Designing a minibinder for an AraC effector-binding domain

The chemical problem at this site was a mixed surface. Tyrosines, methionines and aliphatic side chains from helices, strands and loops lay among charged groups, so a binder had to cover oily patches without stranding a charge. The target was an AraC effector-binding domain-containing protein, possibly just one domain of it, and the binder had 89 residues. All structures and binding outcomes were computed rather than measured.

Target sequence: MGYVIEMIETEEQPTLIMKAITPVGDLPKILGKAFGDIIGYIMELGEQPIGPAFVGYFNMDMEKLEVEIGFPVSKELPGKGEILAGHIPAGKQVTCMYKGPYMEMPPAYEAITDWMKENGHTPKGVVYEFYYNSPEEVPESELLTKIVFLVA

Starting binder: GLIEEMMELIERLFKDLGFDFYAIPFASLIALDEQRMKEKGEEVTEEEKERKRLKILLAILEKEIEDLGEDVEEEDKELFEEFKRRVER

Computed backbone of the complex, before any changes:
Amino acid sequence: MGYVIEMIETEEQPTLIMKAITPVGDLPKILGKAFGDIIGYIMELGEQPIGPAFVGYFNMDMEKLEVEIGFPVSKELPGKGEILAGHIPAGKQVTCMYKGPYMEMPPAYEAITDWMKENGHTPKGVVYEFYYNSPEEVPESELLTKIVFLVA
Amino acid sequence: GLIEEMMELIERLFKDLGFDFYAIPFASLIALDEQRMKEKGEEVTEEEKERKRLKILLAILEKEIEDLGEDVEEEDKELFEEFKRRVER
Repeated sequence: MGYVIEMIETEEQPTLIMKAITPVGDLPKILGKAFGDIIGYIMELGEQPIGPAFVGYFNMDMEKLEVEIGFPVSKELPGKGEILAGHIPAGKQVTCMYKGPYMEMPPAYEAITDWMKENGHTPKGVVYEFYYNSPEEVPESELLTKIVFLVA
Repeated sequence: GLIEEMMELIERLFKDLGFDFYAIPFASLIALDEQRMKEKGEEVTEEEKERKRLKILLAILEKEIEDLGEDVEEEDKELFEEFKRRVER
């Protein structure tokens, strides 16, 4: 069974985010708190996210991971405290909608990067993951995660 | 194997905090780190990949055990220390 991989060109996507620089060990709790705080703030504004929760990875230094954590929104919204108005940049993306357990994602990442090499796309070093459901909702075989590489 | 043993402990310790958030960083970071090494032309053995996975799991476990403190069962603390010895050997 192959992965469905494509290159798309997108418009800038407004977001509400939190930024963190953190050792990998702290990341699970940072994600949980950030998602909760941001969705709570969006509801306080009388808004709704227009897409799933996401994490953006800006480096791979396990001692000092640089991440953005958030939700896409329909328009630019004001920040509050640690919650910032942000965006996913306009431009080219190589994307894969992954279905399956999180622990089995590495082959998908390999397929995506091989595909980019074969098709002449150069990664920018920023990767987003969008989580369309959760293990609380579905069996792990039905988890849906969109993997997005920003490319030049 | 050791990864599965460590994941069982993670699931027990993180049960009340939403397990899905704790599994996500592990899979993603390992995949991205392995791909970064491949892009640099570095050879990465299966043993090196497993060791990196184990170190990430250990870091996550260590932080949660620190945060839970006295709420961690003695059996689970002993299991973590055994994992630590096996990974750090």

At the outset, the binder's loop around I24 and P25 led into its second helix, where L29 and L32 lay against the target's Y57 and M60. Its third helix reached the target's G25, D26 and K29. Every replacement was made in the binder, on the best design so far.

1. F21P/A27E was predicted to bind better than the starting design. Loop position 21 gave up its contact with the target's F35. Position 27, in the second helix, had touched only the target's M103, and the longer glutamate reached Y102 and P106 too. The pose shifted, so neither replacement could take sole credit. Both were carried forward.

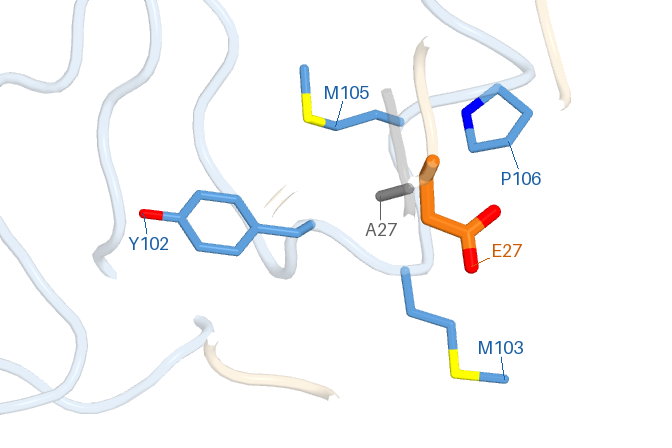
A27E beside the target's Y102, M103 and P106, with the old side chain gray, the new one orange and target residues blue, as in all close-ups. The close-ups each come from a single predicted structure, whose polar contacts are dashed; a bond that most other predictions lack is treated as absent in the text.

2. A31L/A59P was likely a far looser binder than the best design so far. No reliable pose emerged. A31 had rested on the target's P106 and Y109, while A59 had only grazed the target. Leucine may have crowded the interface, or proline may have disrupted the third helix.

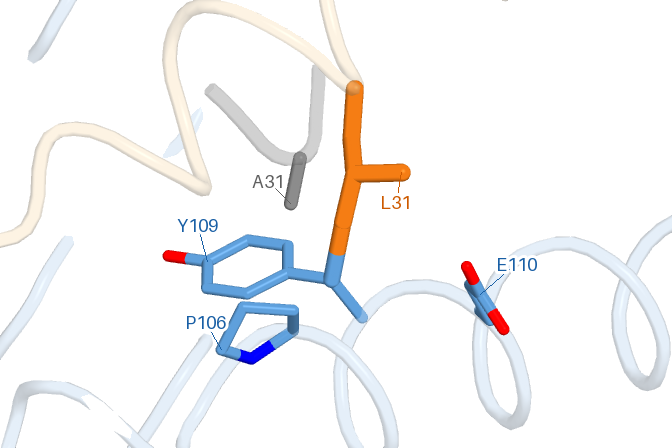
A31L with the target's P106, Y109 and E110.

3. With A23S/S28P, predicted affinity rose sharply. Loop position 23 loosened its contact with the target's P135. Position 28 traded a hydrogen bond to the target's E129 for packing against Y57, Y109, V127 and E129, and the binder's I24 gained the target's L27 and L31. Proline plausibly suited both the aromatic surroundings and the helix's first turn, although its effect was not isolated. Both replacements were kept.

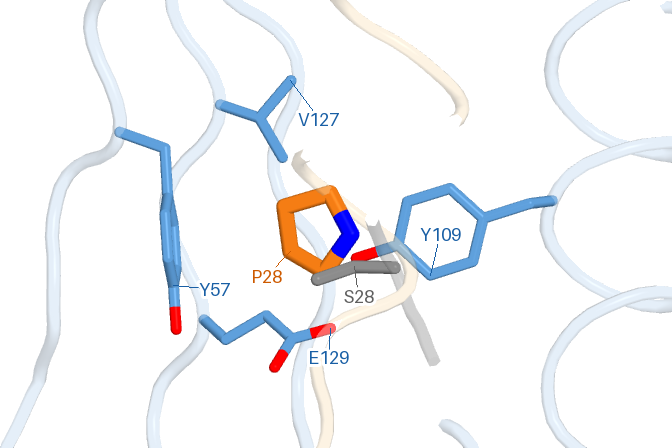
S28P among the target's Y57, Y109, V127 and E129.

4. P28A/L32I was strongly unfavorable for predicted binding. Alanine kept the target's two tyrosines but lost V127 and E129. Isoleucine, one turn along, kept the target's V127 and gained M60, but lost Y57, N59 and G125. Side-chain shape seemed to matter here, beyond hydrophobicity alone.

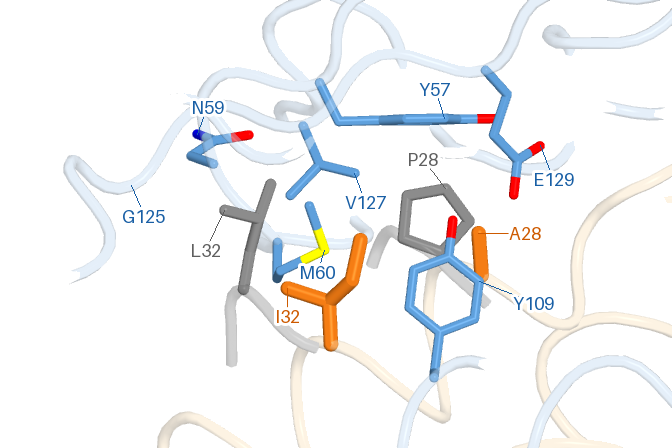
P28A and L32I with the target's Y57, M60, Y109, V127 and E129.

5. E46S was expected to bind about as well as the best design so far. Serine removed a third-helix negative charge near the target's E110 and made no steady contact. The binder's K49 now paired with E110, but its E34 also drew close, perhaps offsetting the benefit. The replacement was not kept.

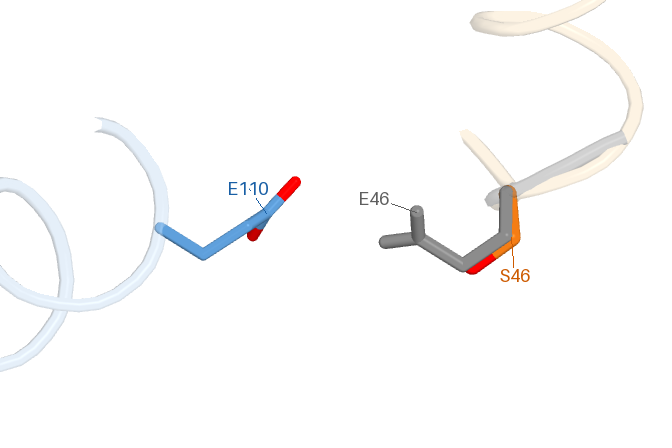
E46S near the target's E110.

6. F19L came out ahead of the best design so far in predicted binding, and was carried forward. Neither side chain at this loop position touched the target steadily, so the contacts did not explain the gain.

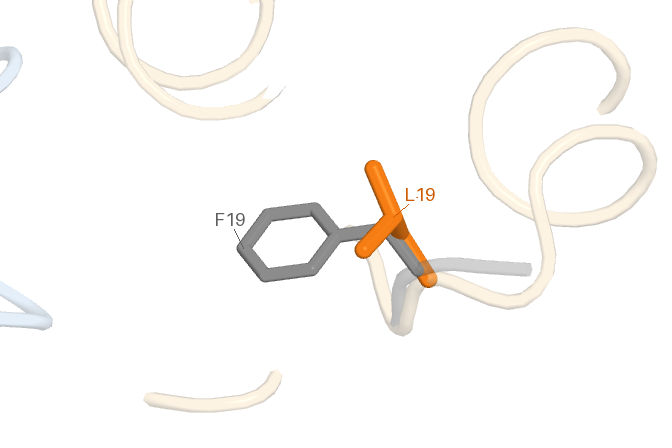
F19L, with no target residue close enough to be drawn.

7. S23W/L29W probably bound far more loosely, and the model found no dependable pose. S23 had merely brushed the target, whereas L29 had nestled among its V24, Y57, M60 and L65. Tryptophan may have overfilled that hollow, though either replacement could have been responsible.

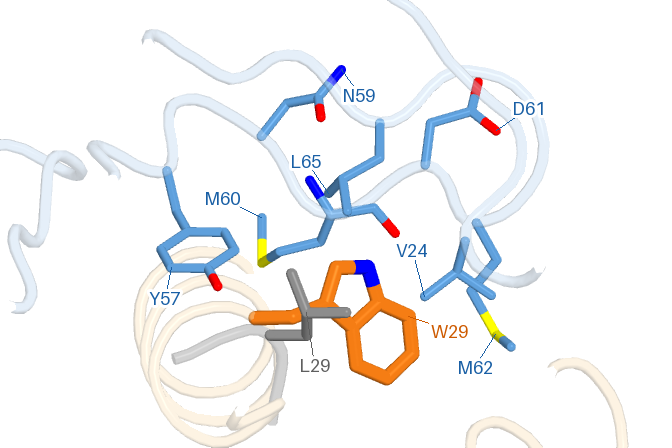
L29W among the target's V24, Y57, M60 and L65.

8. Predicted affinity for E46R/E64Q stayed about the same. Arginine reversed the charge near the target's E110 but formed no lasting salt bridge. Glutamine, further along the third helix, only skimmed the target's P28. Both positions appeared peripheral, and neither replacement was kept.

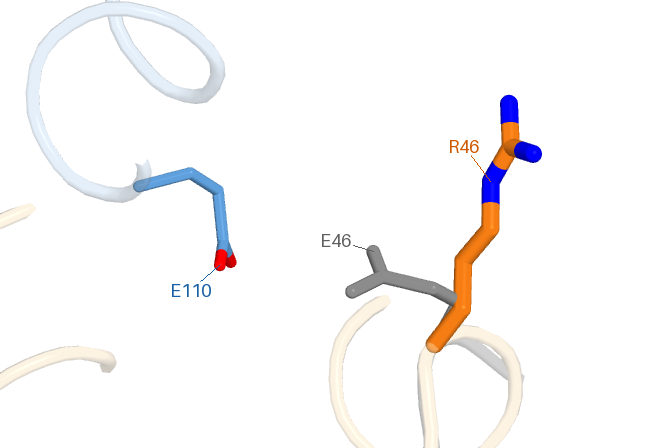
E46R near the target's E110.

9. S23E/A59R was unfavorable in the prediction. Glutamate settled on the target's P28 and L31, while arginine met its V24 and M62 and formed a salt bridge with its E63. However, the binder's I24 lost the target's L27 and P28. The new contacts apparently did not repay that hydrophobic packing.

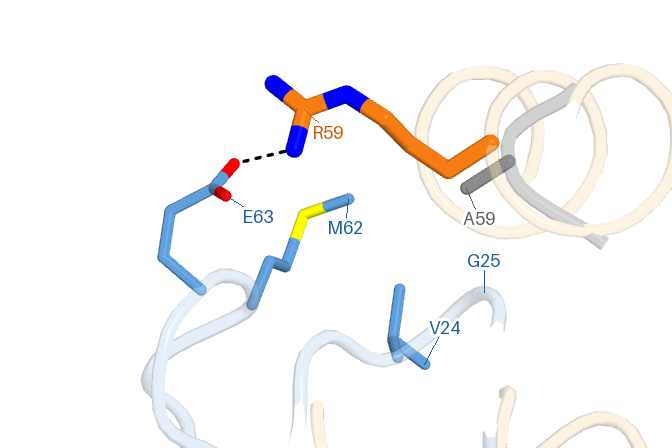
A59R with the target's V24, M62 and E63.

10. E11L/Y22D was likely to bind far less avidly than the best design so far. Position 11, in the first helix, scarcely reached the target either way. Aspartate kept the tyrosine's contact with the target's M103 and hydrogen-bonded to its backbone, but sat near the like-charged E140. The binder's I24 also lost all three hydrophobic partners. Repulsion and a displaced loop may both have contributed.

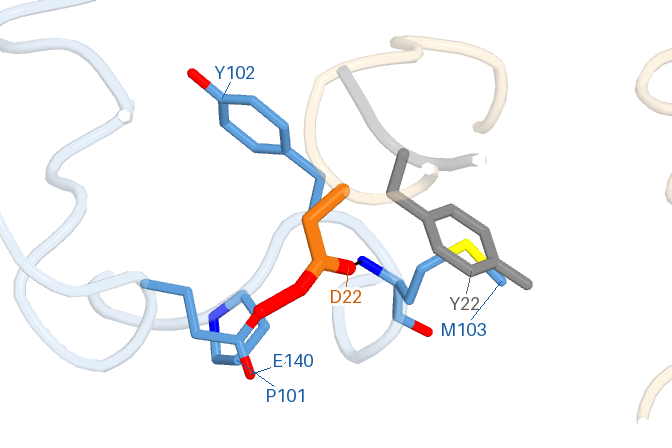
Y22D with the target's Y102, M103 and E140.

11. E27V/D33W fared far worse in predicted binding, yielding no trustworthy pose. In the second helix, E27 had lain on the target's P106 and Y109, and D33 on its M60. Valine shortened one side chain and tryptophan greatly enlarged the other, and their effects could not be separated.

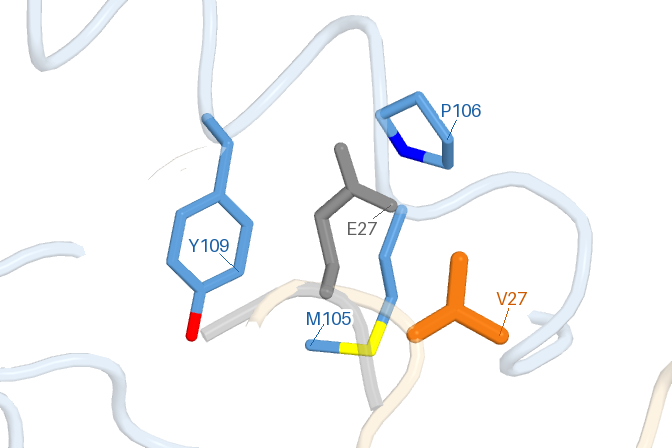
E27V laid onto the earlier design's pose, with the target's M105, P106 and Y109.

12. I56H was expected to be a much looser binder, and could not be placed with confidence. From the third helix, isoleucine had fitted against the target's V24, M60 and M62. A flat, polar imidazole was presumably a poor match for that oily patch.

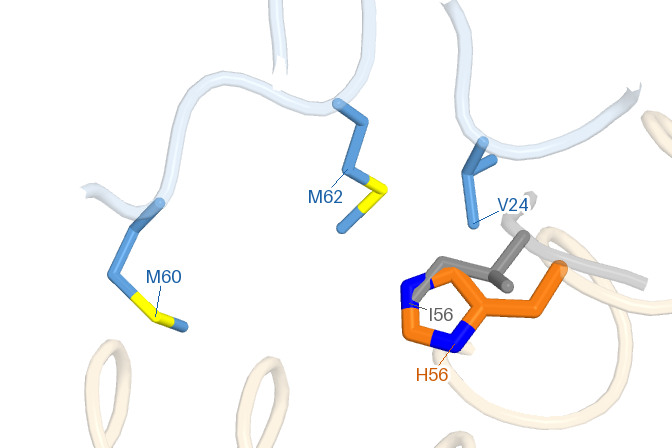
I56H with the target's V24, M60 and M62.

13. With P28L/E46N, predicted affinity fell. Leucine gained the target's M60 but lost V127, and the pose shifted, pulling the binder's I24 and P25 from some of their partners. Asparagine made no steady contact. Since earlier mutants had tolerated changes at position 46, losing the proline was the likelier cause.

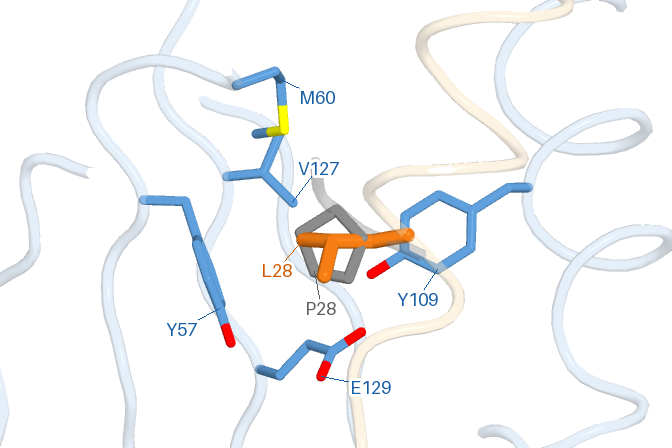
P28L among the target's Y57, M60, Y109, V127 and E129.

14. E27Y was modelled as highly unfavorable, with no convincing pose. Glutamate had packed on the target's P106 and Y109 without a salt bridge, probably using its methylene groups. A rigid aromatic ring may not have fitted there.

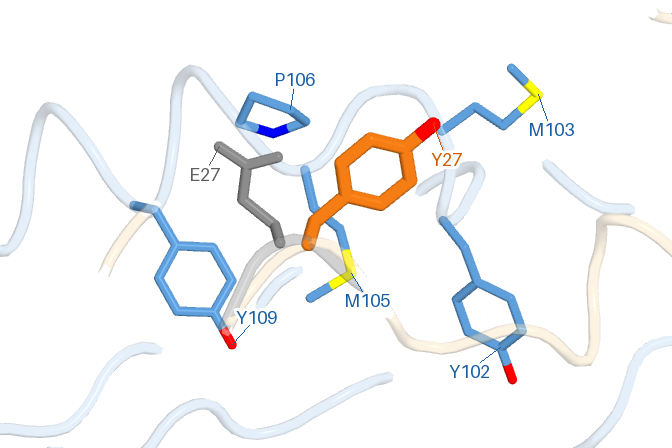
E27Y with the target's M103, M105, P106 and Y109.

15. I24T/A31L was predicted to bind much less avidly. The smaller, more polar threonine kept the target's L27 and P28 but lost its L31. Leucine retained alanine's partners, the target's Y109 and F149. The binder's P25 gained a backbone hydrogen bond to the target's Y57 but left M105. Either thinner loop packing or crowding at position 31 could have explained the loss.

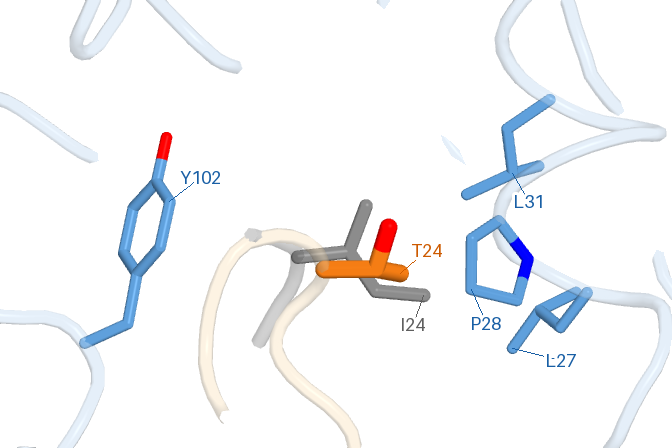
I24T with the target's L27, P28 and L31.

16. I60V fell far below the best design so far in predicted binding. Valine still touched the target's P28, and the binder's K63 gained a salt bridge to the target's D26. Yet the binder's I24, P25 and L29 each lost a partner. Removing one carbon from the third helix may have changed how the whole binder sat.

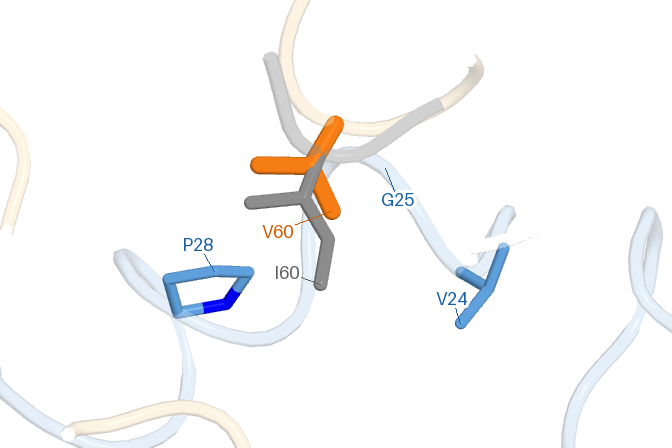
I60V with the target's V24, G25 and P28.

17. E27A was likely far looser in binding, and gave no reliable pose. The starting design had accommodated alanine here, so the need for glutamate seemed to depend on the other replacements. In this setting, a methyl group probably could not replace its reach across the target's P106 and Y109.

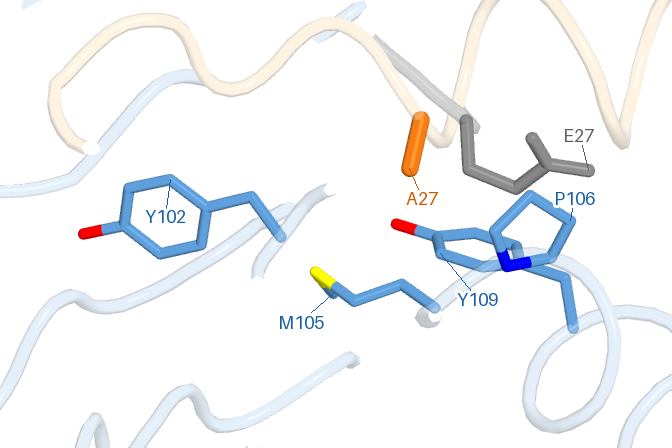
E27A with the target's Y102, M105, P106 and Y109.

The best design overall came from mutant 6 and carried F19L/F21P/A23S/A27E/S28P. It had a confidently modelled interface and was predicted to bind far better than the start.

Final binder: GLIEEMMELIERLFKDLGLDPYSIPFEPLIALDEQRMKEKGEEVTEEEKERKRLKILLAILEKEIEDLGEDVEEEDKELFEEFKRRVER

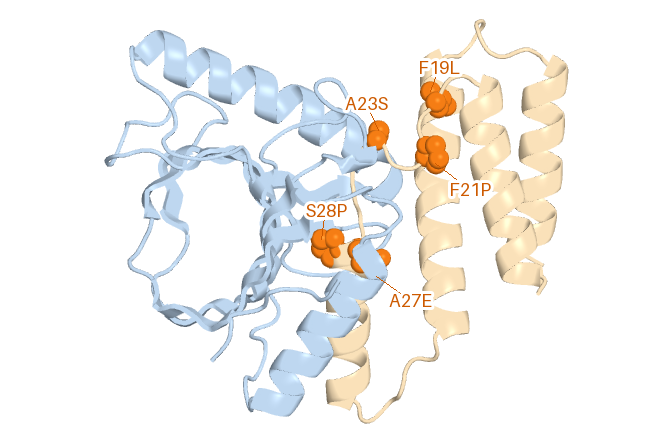
The whole final complex, with the target pale blue, the binder pale orange and side chains that differ from the start as orange spheres.

For this target, the predictions favored closely fitted, largely hydrophobic packing. In the binder's loop, Y22 covered the target's M103, I24 met its L27, P28 and L31, and P25 met its Y102, M105 and Y131. The second helix did best with glutamate at 27, proline at 28, a small alanine at 31, and leucines at 29 and 32 against the target's Y57 and its neighbors. The third helix needed isoleucine at 56, for the target's V24, M60 and M62, and at 60, for its P28.

The clearest things to avoid were tyrosine or alanine at binder position 27, histidine at 56 and valine at 60. Paired replacements also cautioned against extra bulk at 29 and 31, losing the proline at 28, and an acid at 22. Changing the charge at 46 offered no predicted gain, and new salt bridges or hydrogen bonds did not make up for lost packing.